# Mutational analysis of a minibinder against a DUF6538 protein

The target was a DUF6538 domain-containing protein from Paracoccaceae.

Target sequence: MGKHLHLFRRGSVFYWRCRVPGLSTSIDILQLSLRSGLRAEACMIARKLTVESDRMFDDLTRNLISVEDARTWLSHVIT

Starting binder sequence: DSKKQIRIYKVKFSFLFKDLEEIVDKSGKKNNKKEKKDFKKLQKKFFKKLEKIKKRGGSLKEVKKYVEGFAKKLNYFFKKNFGVDIYEKLKILN

Computed backbone of the complex, before any changes:
Amino acid sequence: MGKHLHLFRRGSVFYWRCRVPGLSTSIDILQLSLRSGLRAEACMIARKLTVESDRMFDDLTRNLISVEDARTWLSHVIT
Amino acid sequence: DSKKQIRIYKVKFSFLFKDLEEIVDKSGKKNNKKEKKDFKKLQKKFFKKLEKIKKRGGSLKEVKKYVEGFAKKLNYFFKKNFGVDIYEKLKILN
């Protein structure tokens, strides 16, 4: 489970970025600011986002929800 | 913001519908073909209606009222067609 947290840093803030496998749309990237400069906190949030996003890939591929819907949900979950 | 809430409801109901399909499949009844099709139609109408409300800039009050009404219809549908009360499953919408 710990091999890809999709975590990266831009300046003093950590981000989470994940490509949706098998999506046919022109936008297939989920990216959120974690609004944290603390690596331990960012890792914990990134683990949660990775688990949550995995639940959504099938629905995204079937066009039941959009990338924008998914991004909004993931942002909601980490508040 | 009503658009944000609509996006959240779409995902919540996406998860809920998957759970409910599992309940229907585990019922073991082969005479459920019509009811399964009717359930799929309800799902499609729900997503379509939410997209309509979002596109025309509908209010948060309108969204919440529609979703509450749909949740009641969905529970009635499950009671009537499968004999299952899904009240506990609907709590995830809170």

All structures and binding outcomes reported here came from a model, and none was measured.

1. R7D/F15W: predicted binding deteriorated sharply versus the reference (the best design so far, initially the starting binder). Binder Arg7 had formed a salt bridge with target Glu68, and Phe15 had packed against target Arg55, Met56 and Trp73. The mutant could not be placed reliably. Aspartate may have been repelled by target Glu68 and Asp69, or tryptophan may have been too bulky.

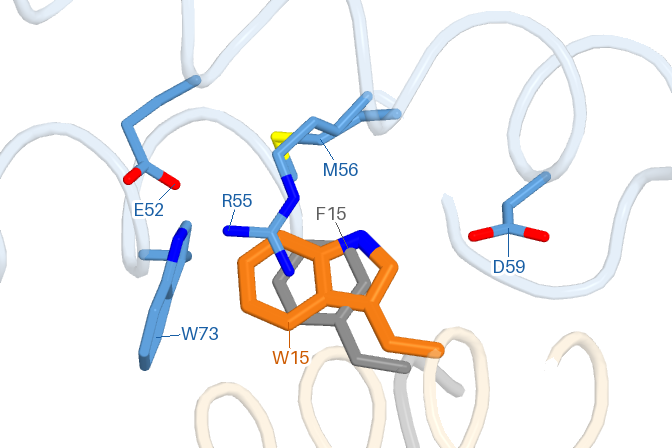
F15W near target Arg55, Met56 and Trp73, with the old side chain gray, the new one orange and target residues blue. These views use one predicted model apiece and draw its polar contacts as dashes; the text counts only contacts that most of the models share.

2. For this binder, R7S/K45E was predicted to help binding. Ser7 gave up the bridge to target Glu68 but hydrogen-bonded to Asp69 and stayed against Thr72. Position 45, in the binder's second helix, made no steady contact before or after. Binder Lys54 now paired with Glu68, while Lys10 and Phe47 reached target Ile65 and Leu64, respectively. A smaller residue at position 7 may have let the helices settle better. This mutant became the reference.

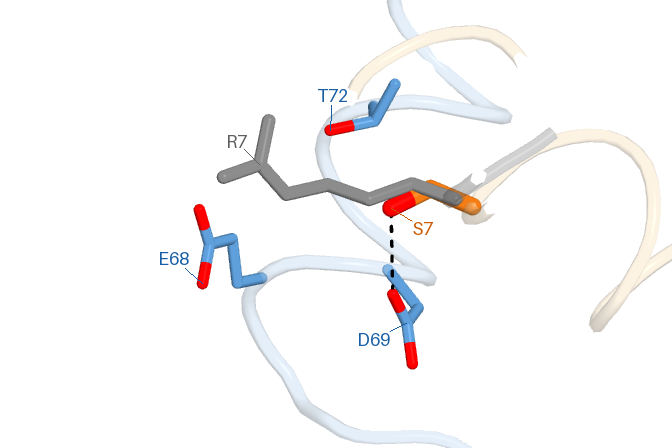
R7S beside target Glu68, Asp69 and Thr72.

3. The I8K/K10V mutant was predicted to be far less able to bind, and its position on the target was uncertain. Binder Ile8 had rested on target Trp73 and His76, and Lys10 had bridged to target Asp69. Placing a charge against the rings and removing an ion pair could each have been costly.

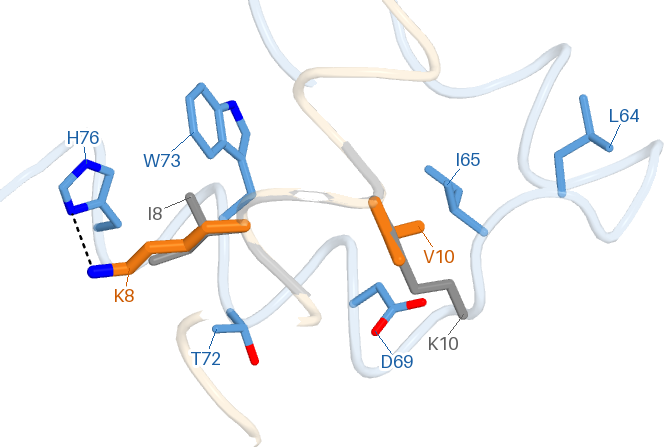
K10V and I8K near target Ile65, Asp69, Trp73 and His76.

4. With K4R/V11I in place, the binder was expected to bind about as before. Position 4 traded packing on target Thr72 for a hydrogen bond to His76. Ile11 kept the valine's contacts with target Ile65, Asp69 and Trp73 but not Met56. Gains and losses apparently balanced, and the reference was retained.

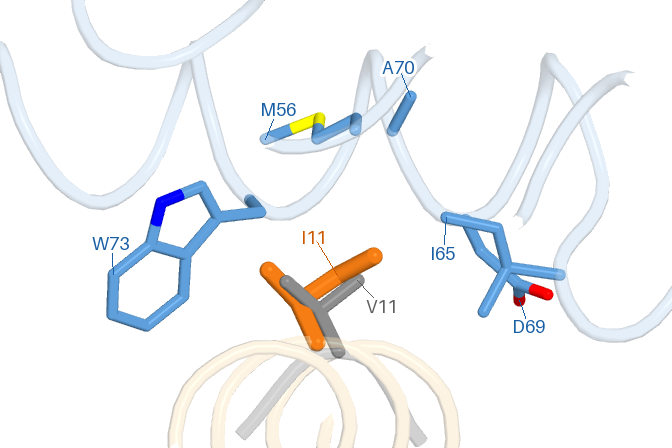
V11I among target Met56, Ile65, Asp69 and Trp73.

5. V11M/K12S: modelled binding fell below that of the reference. Met11 preserved the valine's contacts and added target Ala70, whereas Ser12 only grazed target Trp73, on which the lysine had packed. The flexible methionine may have fitted less well than a compact, branched residue, although the shortening at position 12 could also have contributed.

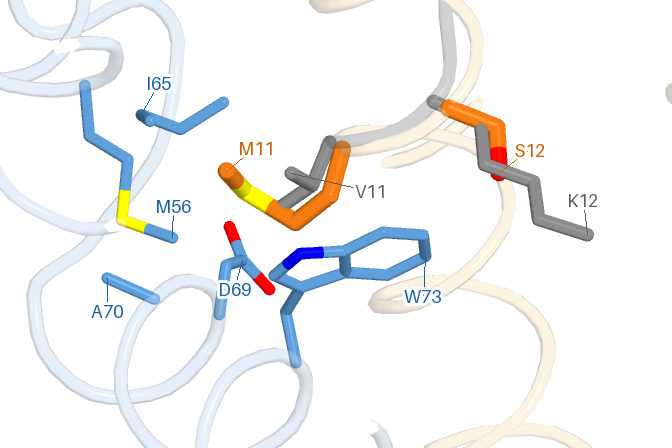
V11M and K12S near target Met56, Ala70 and Trp73.

6. I8E/K18A was predicted to hinder binding severely, and no dependable complex emerged. Glutamate replaced the binder's nonpolar contact with target Trp73 and His76. Alanine could supply neither Lys18's salt bridge to target Asp59 nor its hydrogen bond to the Arg55 backbone. Either change could have been responsible.

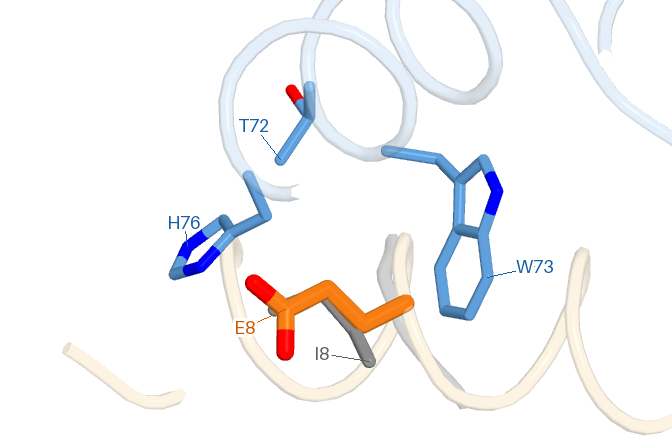
I8E beside target Thr72, Trp73 and His76.

7. The F15M/F47Y mutant was computed to be less able to bind. Binder Met15 still touched target Arg55 and Trp73 but lost Met56, while Tyr47 lay against target Leu64 as phenylalanine had. A thin side chain probably covered the surface at position 15 less well than a ring, though a cost from the tyrosine hydroxyl was not excluded.

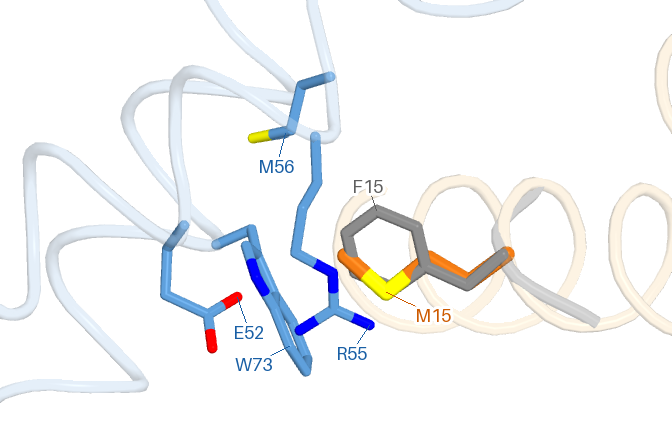
F15M near target Arg55, Met56 and Trp73.

8. Carrying I8T/K10R, the binder was predicted to bind much more loosely, with no reliable placement. Arginine preserved the charge that had paired with target Asp69. Suspicion therefore fell more on binder Thr8, which offered target Trp73 and His76 a smaller, more polar surface than isoleucine.

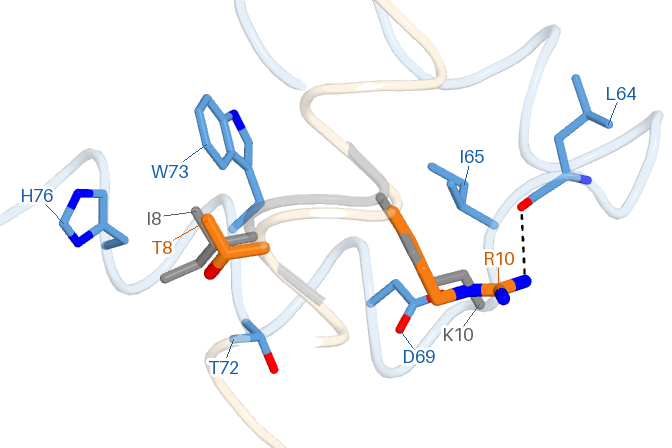
K10R and I8T near target Asp69, Thr72, Trp73 and His76.

9. S7H/K18Y: predicted binding dropped steeply versus the reference, and the binding arrangement was unresolved. Rings replaced binder Ser7, which had hydrogen-bonded to target Asp69, and Lys18, which had engaged target Arg55 and Asp59. Crowding or lost polar contacts at either site could explain the result.

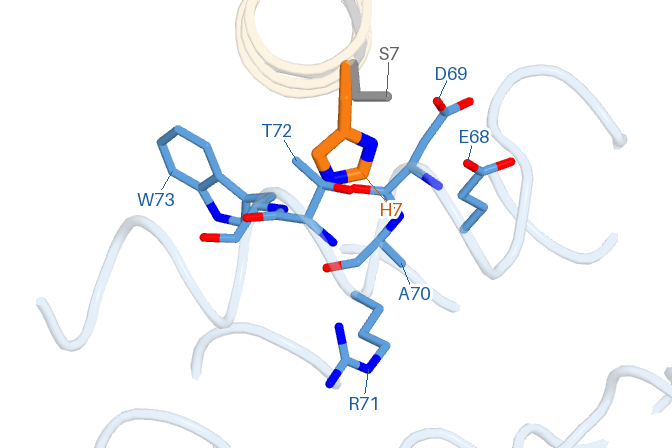
S7H laid onto the earlier design's pose, near target Glu68, Asp69 and Thr72.

10. For this binder, K18Q/Q43R was expected to strengthen binding. Gln18 kept the hydrogen bond to the backbone of target Arg55 but gave up the Asp59 salt bridge. Unlike the glutamine it replaced, Arg43 packed on target Leu64, albeit near the like charge of Arg62. Binder Asp19 gained a salt bridge to Arg55, and Phe15 a backbone hydrogen bond to it. Removing a positive charge beside Arg55 may have helped, as may the added packing. This mutant became the reference.

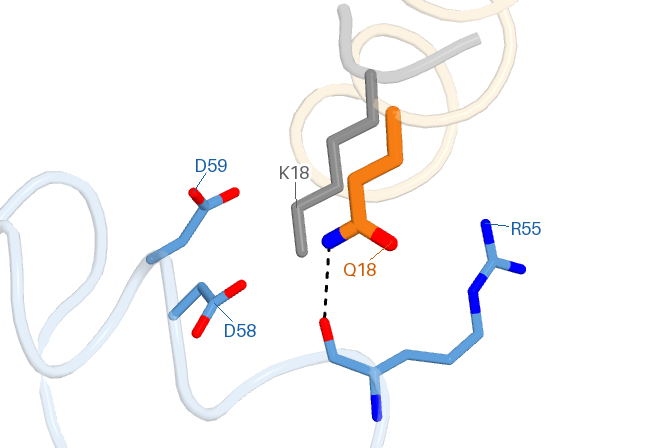
K18Q beside target Arg55, Asp58 and Asp59.

11. The S7I/I8K mutant was predicted to be much less able to bind and could not be positioned with confidence. Binder Ile7 lacked a hydroxyl for target Asp69, and Lys8 again put a charge where isoleucine had met target Trp73 and His76. Both side chains seemed poorly matched to their surroundings.

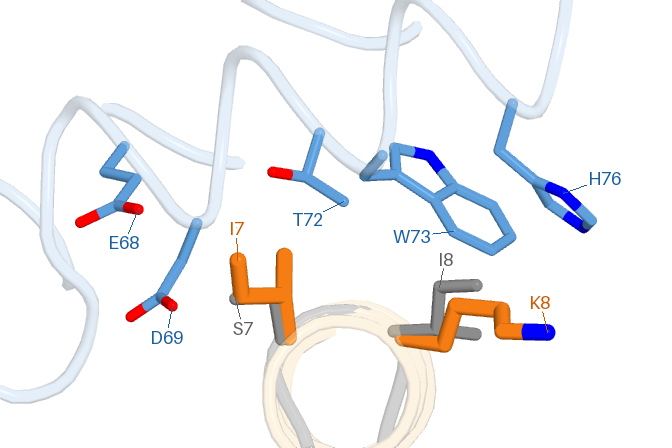
I8K and S7I laid onto the earlier design's pose, near target Asp69, Thr72, Trp73 and His76.

12. Once K55A/V67A was introduced, the modelled binder bound more tightly. Neither binder position, in the second and third helices respectively, touched the target steadily before or after. Elsewhere, binder Lys4 and Ile8 gained packing on target Thr72, and Val11 on Met56, while Lys10 left Ile65 and Phe15 lost its backbone hydrogen bond. Alanine favors helices and may have adjusted the fold, but direct contacts did not explain the gain. This mutant became the reference.

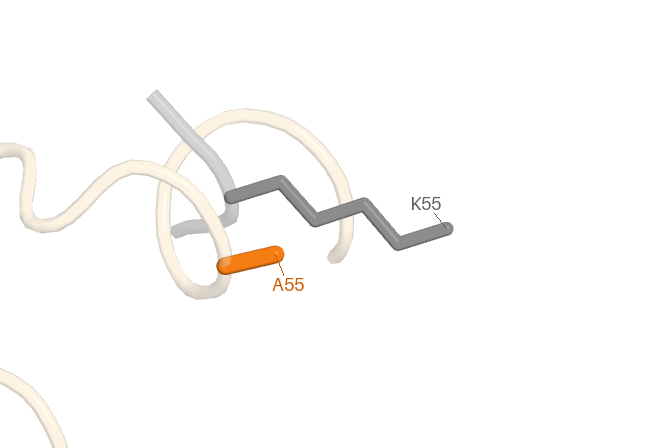
K55A in the binder, with no target residue close enough to be drawn.

13. R43L/F47Y: computed binding declined relative to the reference. Binder Leu43 removed the like-charge pairing with target Arg62 but no longer reached Leu64, which Tyr47 still contacted. Binder Lys54 also lost its bridge to target Glu68. Arginine's reach may have outweighed its repulsion, although F47Y was shared with mutant 7 and could have cost both.

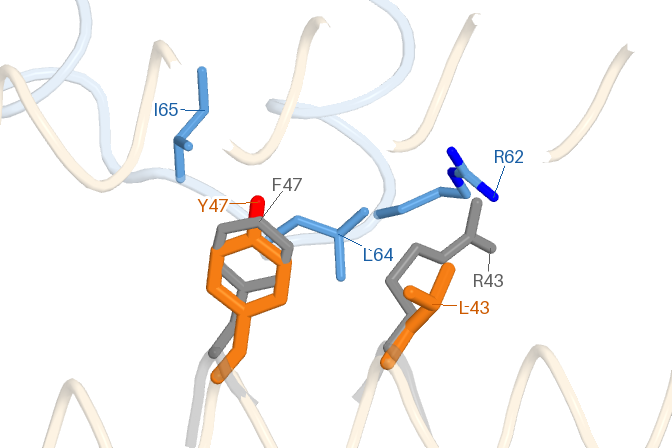
F47Y and R43L near target Arg62, Leu64 and Ile65.

14. K4A/Q18M was predicted to be roughly neutral for binding. Binder Ala4 scarcely reached target Thr72. In the reference, Gln18 hydrogen-bonded to target Arg55 and Asp59, whereas Met18 only packed on Asp59, and the bridge from binder Asp19 to Arg55 disappeared. These interactions therefore seemed dispensable or offset by the new packing. The reference was kept.

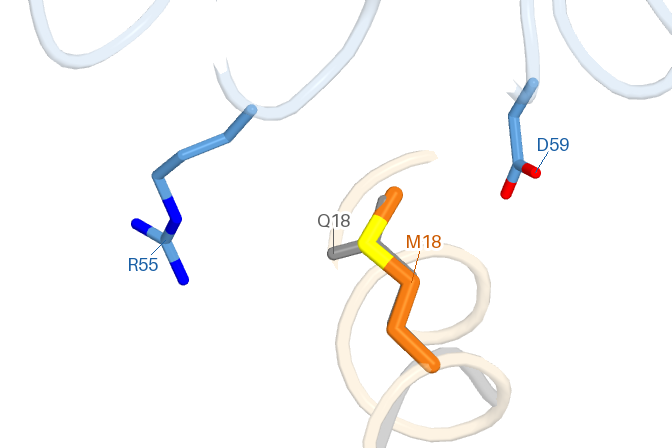
Q18M beside target Arg55 and Asp59.

15. The I8H/F47I mutant was expected to be far less able to bind. Binder His8 touched target Thr72, Trp73 and His76 just as isoleucine had, while Ile47 nearly lost the phenylalanine's contact with target Leu64. The polar imidazole may have been a poor substitute despite having the same neighbors, and weaker packing on Leu64 may have added to the loss.

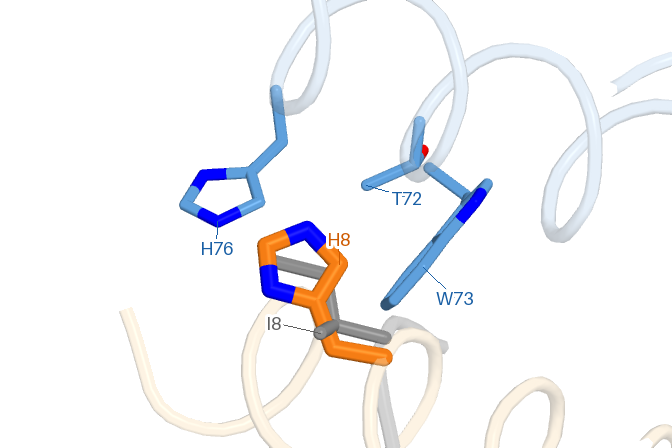
I8H beside target Thr72, Trp73 and His76.

16. With F15L/Q18Y, the binder was predicted to bind far more loosely. Binder Leu15 kept target Arg55 and Trp73 but, like methionine earlier, missed Met56. Tyr18 packed on Arg55 in place of the glutamine's hydrogen bonds. Binder Lys54 lost its bridges to target Glu68 and Asp69, suggesting that the altered side chains had shifted the wider interface.

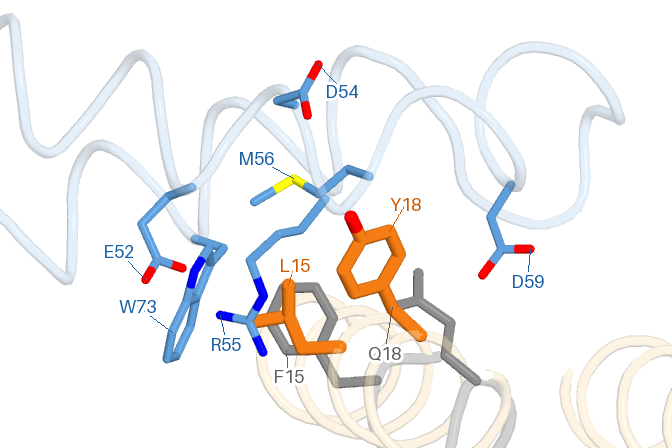
F15L and Q18Y near target Arg55, Met56, Asp59 and Trp73.

17. K12A/K54Q: predicted binding held about steady versus the reference. Binder Ala12 retained little contact with target Trp73, and Gln54 gave up the salt bridges to target Glu68 and Asp69. Neither lysine appeared essential, which pointed toward V11M as the likelier liability in mutant 5. The mutations were not carried forward.

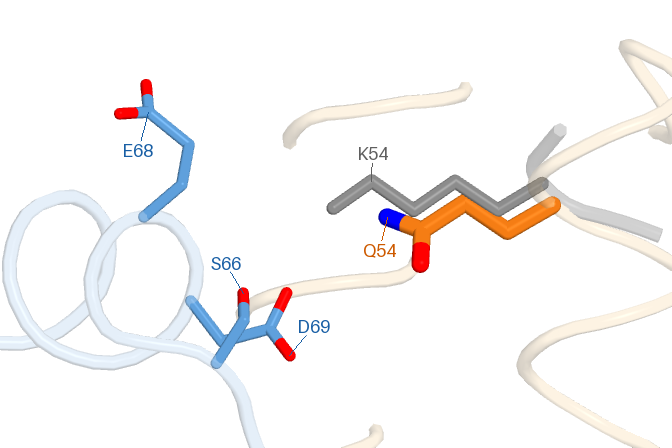
K54Q near target Ser66, Glu68 and Asp69.

The best design overall was mutant 12, which carried R7S/K18Q/Q43R/K45E/K55A/V67A. It was predicted to bind far better than the starting binder, through a confidently modelled interface.

Final binder sequence: DSKKQISIYKVKFSFLFQDLEEIVDKSGKKNNKKEKKDFKKLRKEFFKKLEKIKARGGSLKEVKKYAEGFAKKLNYFFKKNFGVDIYEKLKILN

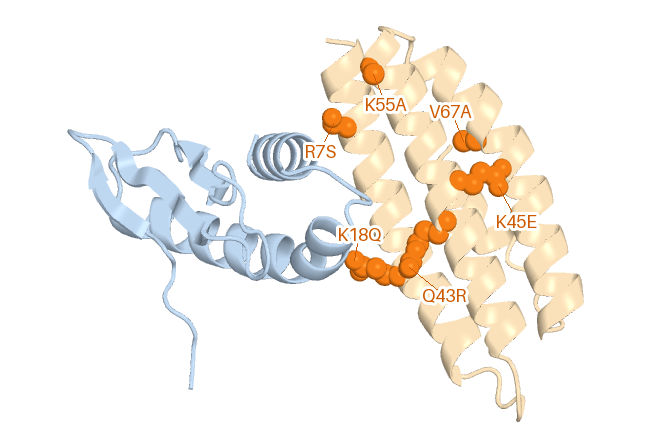
The final complex, with the target pale blue, the binder pale orange and side chains that differ from the start as orange spheres.

Because mutations came in pairs, preferences at single positions remained inferences. The predictions favored a nonpolar face on the binder's first helix, centered on target Trp73: isoleucine at position 8 against Thr72, Trp73 and His76, valine or isoleucine at 11 near Ile65, and phenylalanine at 15 across Arg55 and Met56. Around this core, they favored a small hydrogen-bonding serine at 7 and lysine at 10 facing target Asp69, and a flexible, uncharged glutamine or methionine at 18. On the second helix, Arg43 and Phe47 covered target Leu64, while the lysines at binder positions 4, 12 and 54 appeared replaceable.

The predictions disfavored every mutant with a polar or charged residue at position 8, a replacement for Phe15 or Phe47, or tyrosine at 18. Aspartate, histidine or isoleucine at 7 and methionine at 11 likewise occurred only in designs predicted to bind more weakly. Overall, the model favored preserving the nonpolar core over accumulating salt bridges at its edge.